The target was a DUF4279 domain-containing protein.

Target sequence: MNKTKVKVEFVIVGDEFNPGLVTEKLQINPNEYWVKGDDIKGRNIKRKDSCWIIGTEYEESSDINNQIIKVLNKIQDKKSNLCELGEYFNLEYILLIIINIEENEKPAIYFENEVIQFMNDIKGKIDIDLYIF

Starting minibinder sequence: MITLNIKIKPSKNGNALKAEIDQPPPEGFEELVAIIESVEKLENGILKLKLVIMDQAFARYDGDKPEVEIEVKESDVEKGSASVELEVDF

Folding the sequences together gives this model.
């Protein structure tokens, strides 16, 4: 039976930065990374930007904050490093919230001050991808 | 270009229609989904559906979201036999 699921990612995007430097500076292994121009196997397309990504799996959820907190806990003590990396490499920071709604079962969607303040301090943005199945 | 078999059926609670890709994803696709963007009821029990096809793993970053239009008989949807074979260009 399909249930509404939420996945939350912290995404670092840049033109041609080296994701390995982000891993070293943050001391966090990414779930996924690529560099601009990488081939996508089996497809006739190439990556348009470089990315470094951590996040949750898709999880059954009634409240997006259950997944947001898992991601925030991993990076909450990395604010200074993120500010430095962003300035040096001109990086964009995105907290990406993916919501796959099943059977019109909607989760709670709201942001606590801690998340808002953290993203503001690193000059990042919050992005919601909502898919209604 | 890939060929997809898409089934149209009522949602579990009966208040909407769902599209389902009735095959495993081809090589190069991970989270391939079909979403019904709109439903228009035509004459003689024909439903005109606009579908968005995407791979959720790529669409957020680099992928296309091709749109296709299909027609199915409402009676076929109710019987559980509404399906279509489509060629989709990514």

All structures and changes in binding described here came from computation, not experiment.

## Mutant 1: Asn13 and Phe29

Two binder loop residues were edited, Asn13 to Asp and Phe29 to Glu. The Asn13 backbone had hydrogen-bonded to target Glu103, and Phe29 had rested against target Arg43.

Computed binding went down sharply, and the mutant could not be placed reliably on the target. Repulsion near Glu103 or loss of the ring against Arg43 could have been responsible.

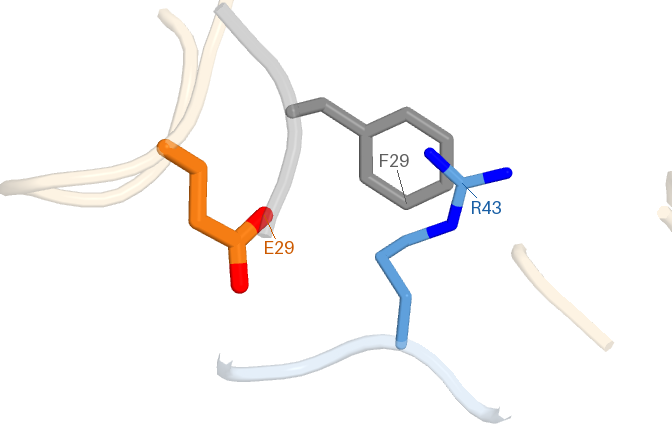
Binder Phe29 to Glu beside target Arg43, with the mutant overlaid on the incumbent's pose (old side chain gray, new orange, target blue). Dashes in these pictures mark polar contacts in a single prediction; the text goes by what most predictions agree on, which may be fewer bonds.

## Mutant 2: Glu31 and Phe58

The binder edits were Glu31 to Trp, in a loop, and Phe58 to Gln, in the first helix. Glu31 had hydrogen-bonded to target Tyr58, while Phe58 had lain against target Ile40 and Arg47.

Computed binding went down. Trp31 touched Tyr58 without the hydrogen bond, and Gln58 only grazed target Arg43. The binder shifted, and its Arg60 left target Leu96, Ile98 and Asp129. A polar amide may have been a poor partner for Ile40, although either edit could have contributed.

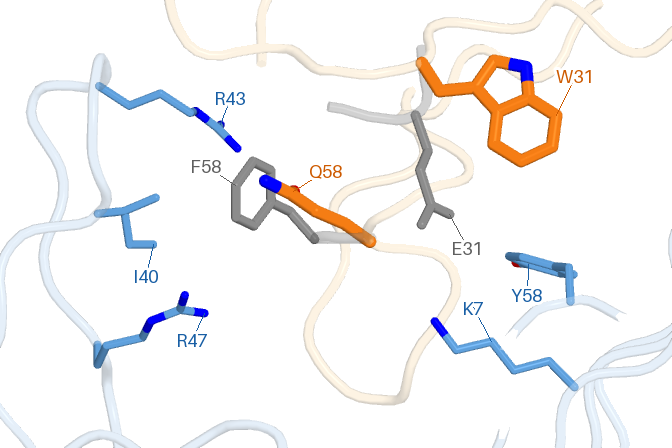
Binder Glu31 to Trp and Phe58 to Gln, with target Ile40, Arg43, Arg47 and Tyr58.

## Mutant 3: Asn13 and Phe90

This mutant changed binder Asn13 to Arg and the terminal Phe90 to Glu. Asn13 had bonded through its backbone to target Glu103, and Phe90 had brushed target Arg43.

Computed binding stayed about level. Arg13 kept the backbone bond and added a salt bridge to target Glu105, while Glu90 remained peripheral. Salt bridges often gain little when water competes for the charges, which may explain the result. Neither edit was kept.

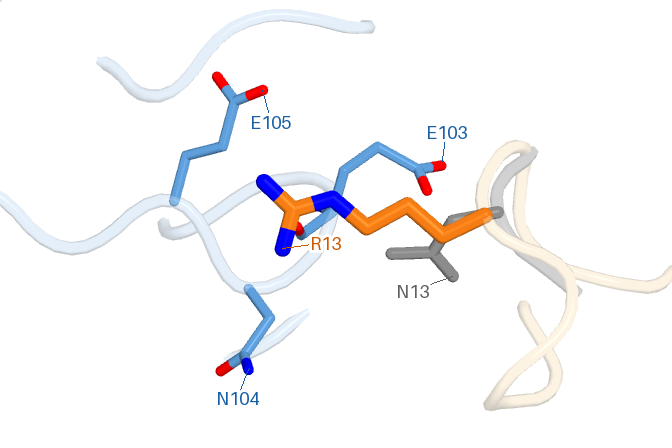
Binder Asn13 to Arg, with target Glu103, Asn104 and Glu105.

## Mutant 4: Asp55 and Phe90

Asp55 to Asn, in the binder's fourth strand, was paired with Phe90 to Trp. Asp55 had made no consistent target contact, and Phe90 had only skimmed target Arg43.

The pair sent computed binding down and left the binding geometry uncertain. The old contacts did not explain this, though removing a negative charge or enlarging the terminal ring might have mattered.

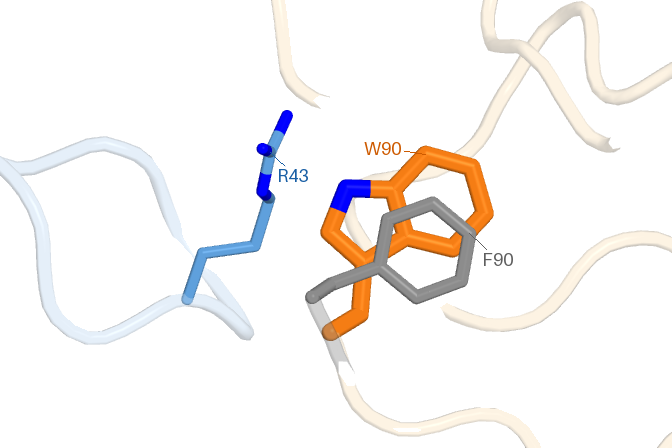
Binder Phe90 to Trp, with target Arg43.

## Mutant 5: Gly28 and Gln56

The binder received Gly28 to Asp in a loop and Gln56 to Tyr in the first helix. Gly28 had lightly touched target Lys41, Gly42 and Arg43, and Gln56 had hydrogen-bonded to target Asn100.

Computed binding fell steeply, with no dependable model of the complex. A bulky ring may have disrupted the bond to Asn100, or the loop may have needed glycine's flexibility.

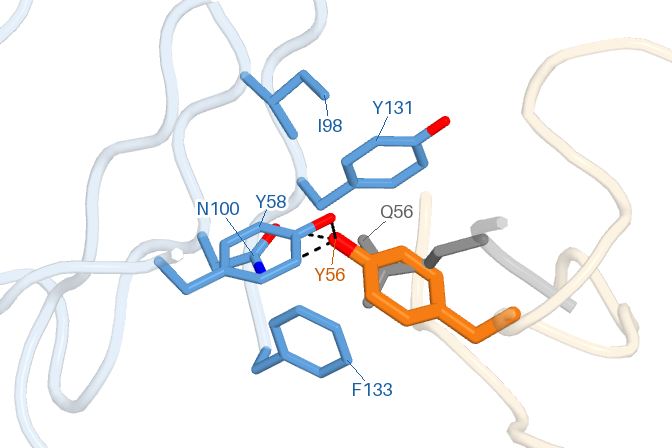
Binder Gln56 to Tyr, with target Ile98, Asn100 and Tyr131.

## Mutant 6: Lys12 and Arg60

Next came binder Lys12 to Phe and Arg60 to Leu. Loop residue Lys12 had touched target Met1 and bonded through its backbone to Glu103. Helical Arg60 had lain against target Leu96, Ile98 and Asp129, near the like charge of Lys7.

Computed binding was essentially unchanged, so the incumbent stayed. Phe12 preserved the lysine's contacts, and Leu60 settled against target Val11 and Leu96. An aliphatic side chain apparently could stand in for arginine on this hydrophobic patch.

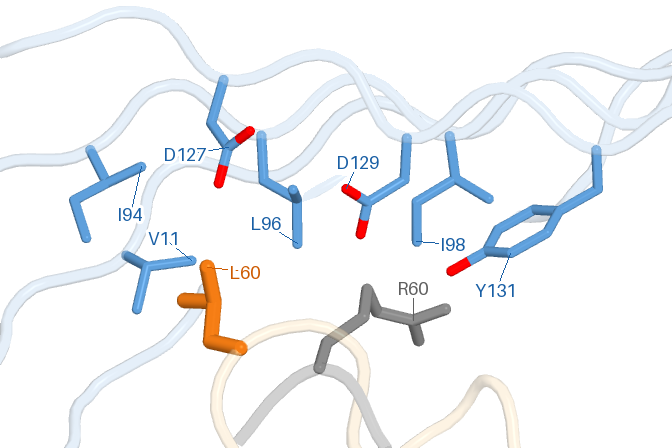
Binder Arg60 to Leu, with target Val11, Leu96, Ile98 and Asp129.

## Mutant 7: Ile35 and Asp62

The binder edits were Ile35 to Pro, in a loop, and Asp62 to Tyr, in the first helix. Ile35 had contacted target Tyr131 and Phe133. Asp62 had formed a salt bridge with target Arg47 and a hydrogen bond to the Lys48 backbone.

Computed binding went up, and this mutant became the incumbent. Pro35 kept both aromatic partners, while Tyr62 lay against target Trp34 and hydrogen-bonded to Asp49. Binder Ser11 and Asn15 also gained bonds to target Glu103. New aromatic packing or a stiffer loop may have outweighed the lost salt bridge.

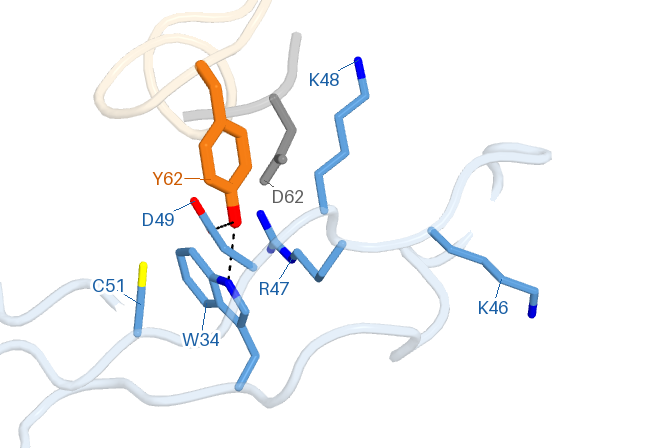
Binder Asp62 to Tyr, with target Trp34, Arg47, Lys48 and Asp49.

## Mutant 8: Lys12 and Phe58

Binder Lys12 to Asp was combined with Phe58 to Leu. In the incumbent, the Lys12 backbone had bonded to target Glu103, and Phe58 had rested on target Ile40 and Ile45.

Computed binding rose, and both edits were carried forward. Asp12 kept the backbone bond and added a hydrogen bond to target Asn2, while Leu58 touched its neighbors only lightly. Binder Arg60 gained a bond to target Tyr58, and binder Lys65 met target Tyr131. The smaller hydrophobic residue perhaps let the helix settle differently, but its effect was not isolated.

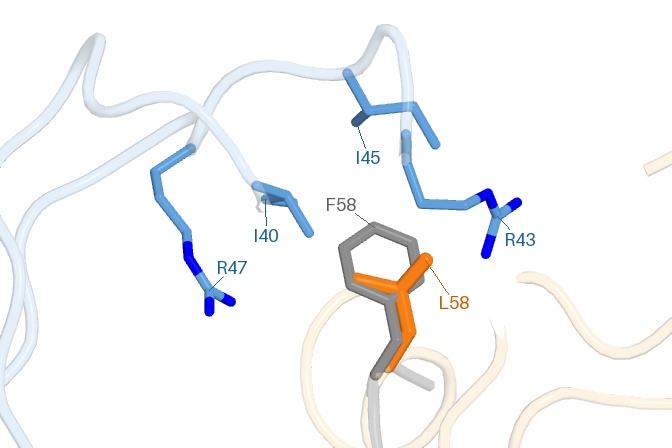
Binder Phe58 to Leu, with target Ile40, Arg43, Ile45 and Arg47.

## Mutant 9: Asn13 and Ala16

One binder loop took both edits, Asn13 to Ser and Ala16 to Lys. Each old residue had leaned on target Glu103, with Asn13 also bonding through its backbone.

Computed binding went down. Ser13 hydrogen-bonded to Glu103, and Lys16 reached the backbone of target Phe133, while binder Asn15 lost its hold on target Glu103 and Asn104. The long lysine may have fitted the loop poorly, though the contacts did not settle the cause.

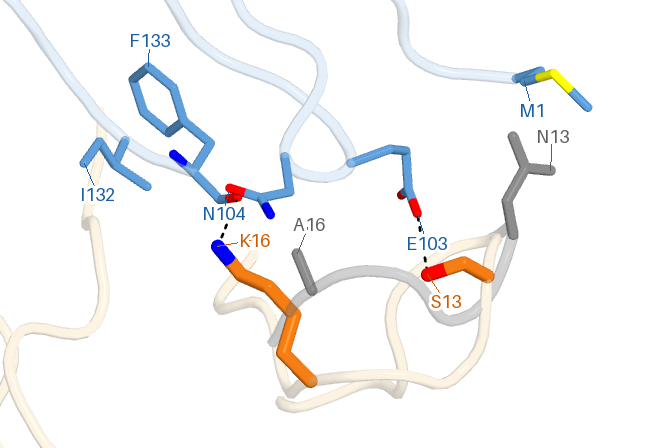
Binder Asn13 to Ser and Ala16 to Lys, with target Glu103, Asn104 and Phe133.

## Mutant 10: Asn15 and Tyr62

This mutant changed binder Asn15 to Asp and Tyr62 to Trp. Loop residue Asn15 had made backbone bonds to target Glu103 and Asn104. Tyr62 had hydrogen-bonded to target Arg47 and touched Lys48.

A large drop in computed binding followed. Neither new residue held a lasting target contact, and binder Lys65 lost its salt bridge to target Asp129. The acidic target loop may have repelled Asp15, and tryptophan may have been too large for the tyrosine's site.

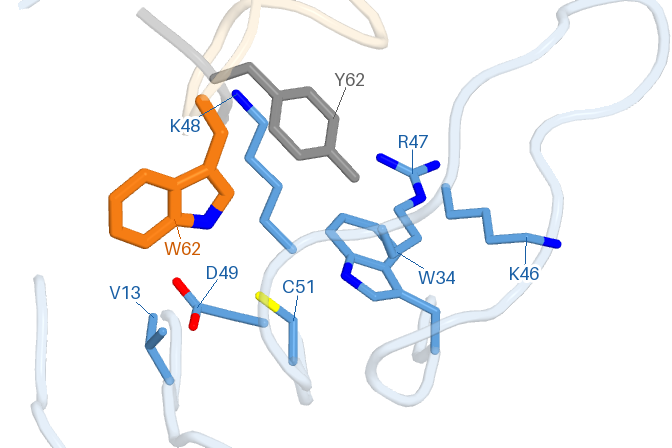
Binder Tyr62 to Trp, with target Trp34, Arg47, Lys48 and Asp49.

## Mutant 11: Ser11 and Ile36

Two binder loop edits followed, Ser11 to His and Ile36 to Tyr. Ser11 had hydrogen-bonded to target Glu103, and Ile36 had paired backbone to backbone with target Ile132.

Computed binding declined. Both bonds survived and both new rings reached target Phe133, but binder Asn15 disengaged and binder Asp12 lay near the like charge of Glu103. Crowding around Phe133 may have cost more than the added contacts supplied.

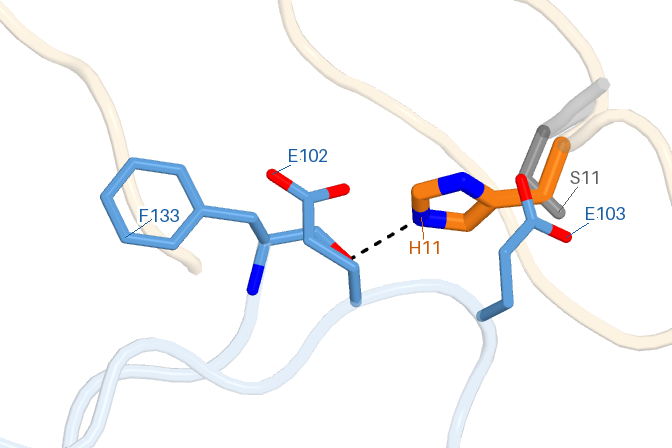
Binder Ser11 to His, with target Glu102, Glu103 and Phe133.

## Mutant 12: Lys18 and Arg60

Lys18 to Glu, in the binder's second strand, accompanied Arg60 to Phe. Lys18 had formed a salt bridge with target Glu102. Arg60 had paired with target Glu9, hydrogen-bonded to Tyr58 and covered Leu96 and Ile98.

Computed binding went far down, and no trustworthy pose emerged. Charge reversal probably turned attraction to Glu102 into repulsion, while a rigid ring may have fitted position 60 less well than arginine or leucine.

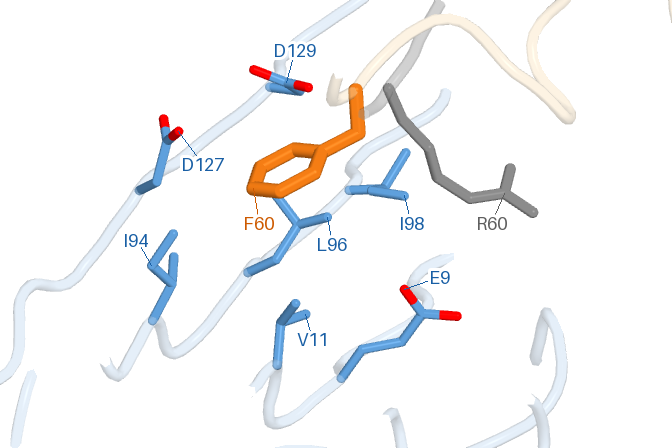
Binder Arg60 to Phe, with target Glu9, Leu96 and Ile98.

## Mutant 13: Lys18 and Gln56

Binder Lys18 to Glu was now paired with Gln56 to Leu. Lys18 had bridged to target Glu102, while Gln56 had bonded to target Asn100 and touched Tyr131.

Computed binding dropped heavily, and the binder's placement was unresolved. Both mutants carrying Glu18 had now fared badly, which suggested a need for the salt bridge. However, leucine also lacked the amide that bonded to Asn100, so neither edit could take sole blame.

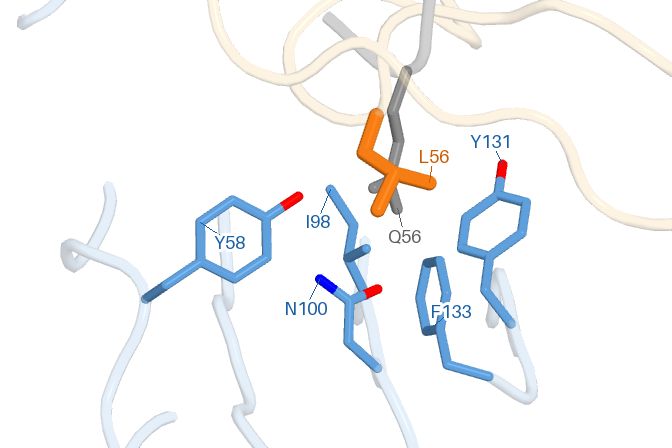
Binder Gln56 to Leu, with target Ile98, Asn100 and Tyr131.

## Mutant 14: Met54 and Phe90

The binder edits were Met54 to Val, in the fourth strand, and Phe90 to Leu. Met54 had rested against target Tyr131, and Phe90 had grazed target Arg43.

Computed binding went up, making this the incumbent. Val54 scarcely reached Tyr131, but the Leu90 backbone hydrogen-bonded to Arg43. Binder Tyr61 gained packing against target Val11 and Leu96, as did binder Glu31 against target Tyr58. Together, the smaller side chains may have allowed a closer fit elsewhere.

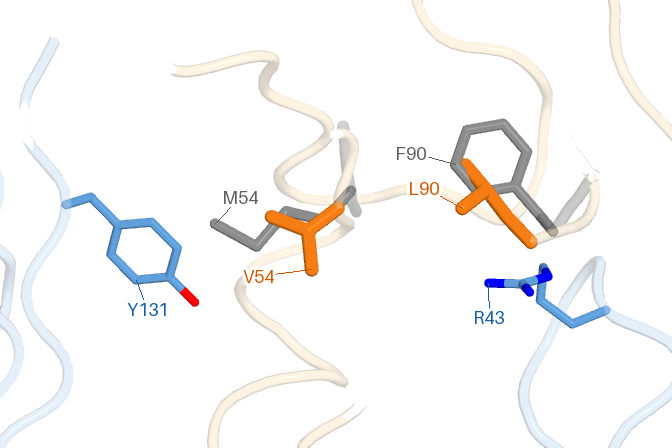
Binder Phe90 to Leu and Met54 to Val, with target Arg43 and Tyr131.

## Mutant 15: Asp12 and Asn13

Adjacent binder residues were edited, Asp12 to Glu and Asn13 to Ser. Both had made backbone bonds to target Glu103, and Asn13 had also touched target Met1.

Computed binding held roughly steady, and the incumbent remained. Both backbone bonds persisted, Glu12 met Met1, and Ser13 added a bond to Glu103. These gains may have offset the bonds to Glu103 lost by binder Ser11 and Asn15.

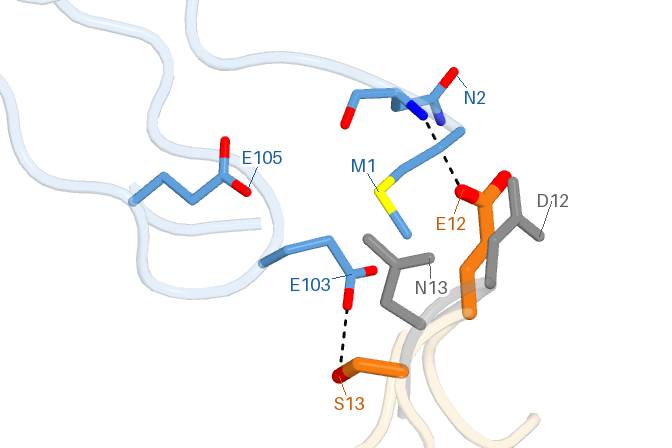
Binder Asp12 to Glu and Asn13 to Ser, with target Met1, Asn2 and Glu103.

## Mutant 16: Asn13 and Asn15

Binder Asn13 to Ser was combined with Asn15 to Lys. Both asparagines had bonded through their backbones to target Glu103, and Asn15 also to target Asn104.

There was little change in computed binding, and neither edit was kept. Lys15 found no stable partner, while Ser13 made an extra bond to Glu103. The Asn15 contacts therefore seemed dispensable, at least alongside Ser13.

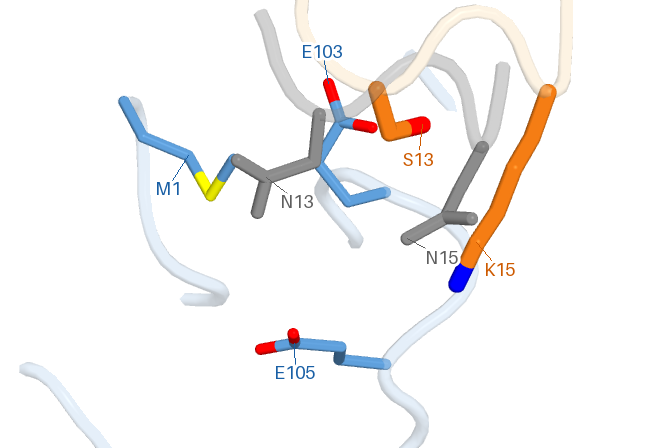
Binder Asn13 to Ser and Asn15 to Lys, with target Met1, Glu103 and Glu105.

## Mutant 17: Leu58 and Arg60

The binder's first helix took both edits, Leu58 to Glu and Arg60 to Phe. Leu58 had brushed target Ile40, Arg43, Ile45 and Arg47. Arg60 had bonded to target Tyr58 and lain across Leu96 and Ile98.

Computed binding went down sharply. Glu58 formed a salt bridge with Arg47, while Phe60 contacted target Ile94, Leu96 and Asp127, giving up Tyr58 and Ile98. Binder Tyr61 lost contact with Leu96. The ring may have disturbed the helix's packing, and a charge may have been costly near the target loop's isoleucines.

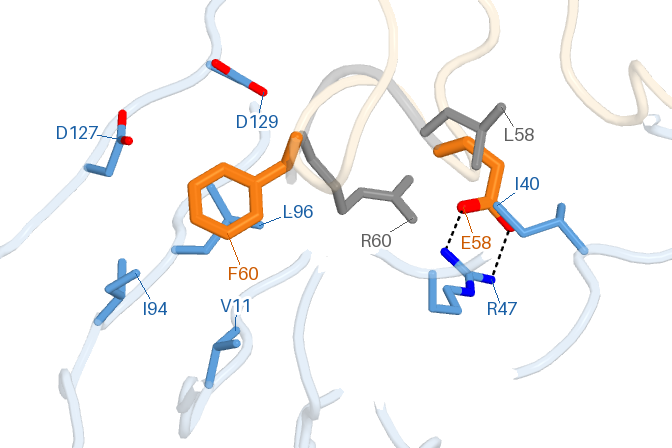
Binder Arg60 to Phe and Leu58 to Glu, with target Ile40, Arg47, Ile94, Leu96 and Asp127.

## Mutant 18: Asp12 and Ala59

This mutant changed binder Asp12 to Trp and Ala59 to Phe. The Asp12 backbone had bonded to target Glu103, and helical Ala59 had just reached target Asp129 and Tyr131.

Computed binding fell greatly, leaving no reliable arrangement of the complex. Because position 12 had tolerated phenylalanine, crowding at position 59 seemed the likelier cause, although the edits were not separated.

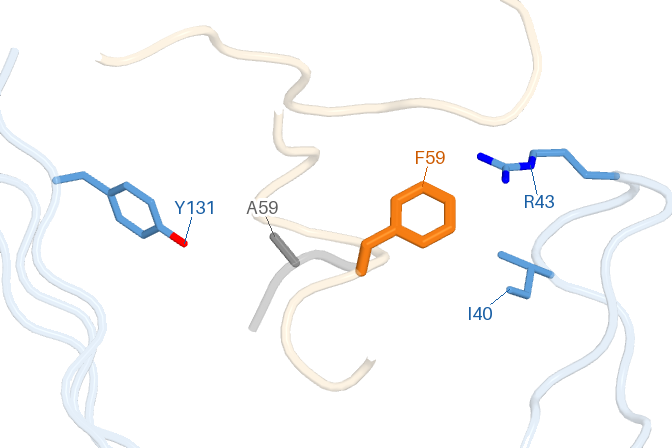
Binder Ala59 to Phe, with target Ile40, Arg43 and Tyr131.

## What the predictions favored

Mutant 14 was the best design, with computed binding far above that of the start. It carried Lys12 to Asp, Ile35 to Pro, Met54 to Val, Phe58 to Leu, Asp62 to Tyr and Phe90 to Leu.

Final minibinder sequence: MITLNIKIKPSDNGNALKAEIDQPPPEGFEELVAPIESVEKLENGILKLKLVIVDQALARYYGDKPEVEIEVKESDVEKGSASVELEVDL

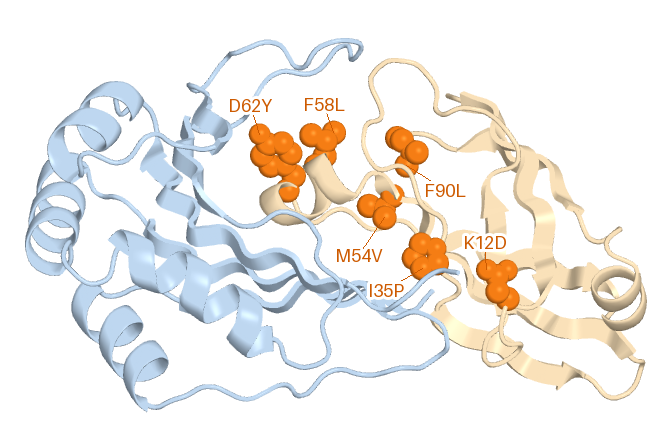
The final complex, with the target pale blue, the binder pale orange and side chains that differ from the start as orange spheres.

Because edits came in pairs, preferences at single positions remained inferences. In the binder helix, the predictions favored Gln56 bonding to target Asn100, arginine or leucine at 60 against target Leu96, and tyrosine at 62 beside target Lys48. Binder Tyr61, never edited, bonded to target Glu9 and contacted Val11, Trp34, Ile53 and Leu96.

Binder residues 11 to 15 held target Glu103 largely through backbone bonds, and binder Lys18 and Lys65 supplied positive charges for target Glu102 and Asp129. Binder Phe29 met target Arg43, binder Glu31 bonded to target Tyr58, and binder Val33 and Pro35 covered target Phe133. Modest aliphatic side chains were favored at binder positions 54, 58 and 90.

The predictions disfavored binders with acidic residues at 13, 15, 18, 28 or 29, a polar residue at 58, no amide at 56, large rings at 11, 36, 59 or 60, or tryptophan at 62 or 90.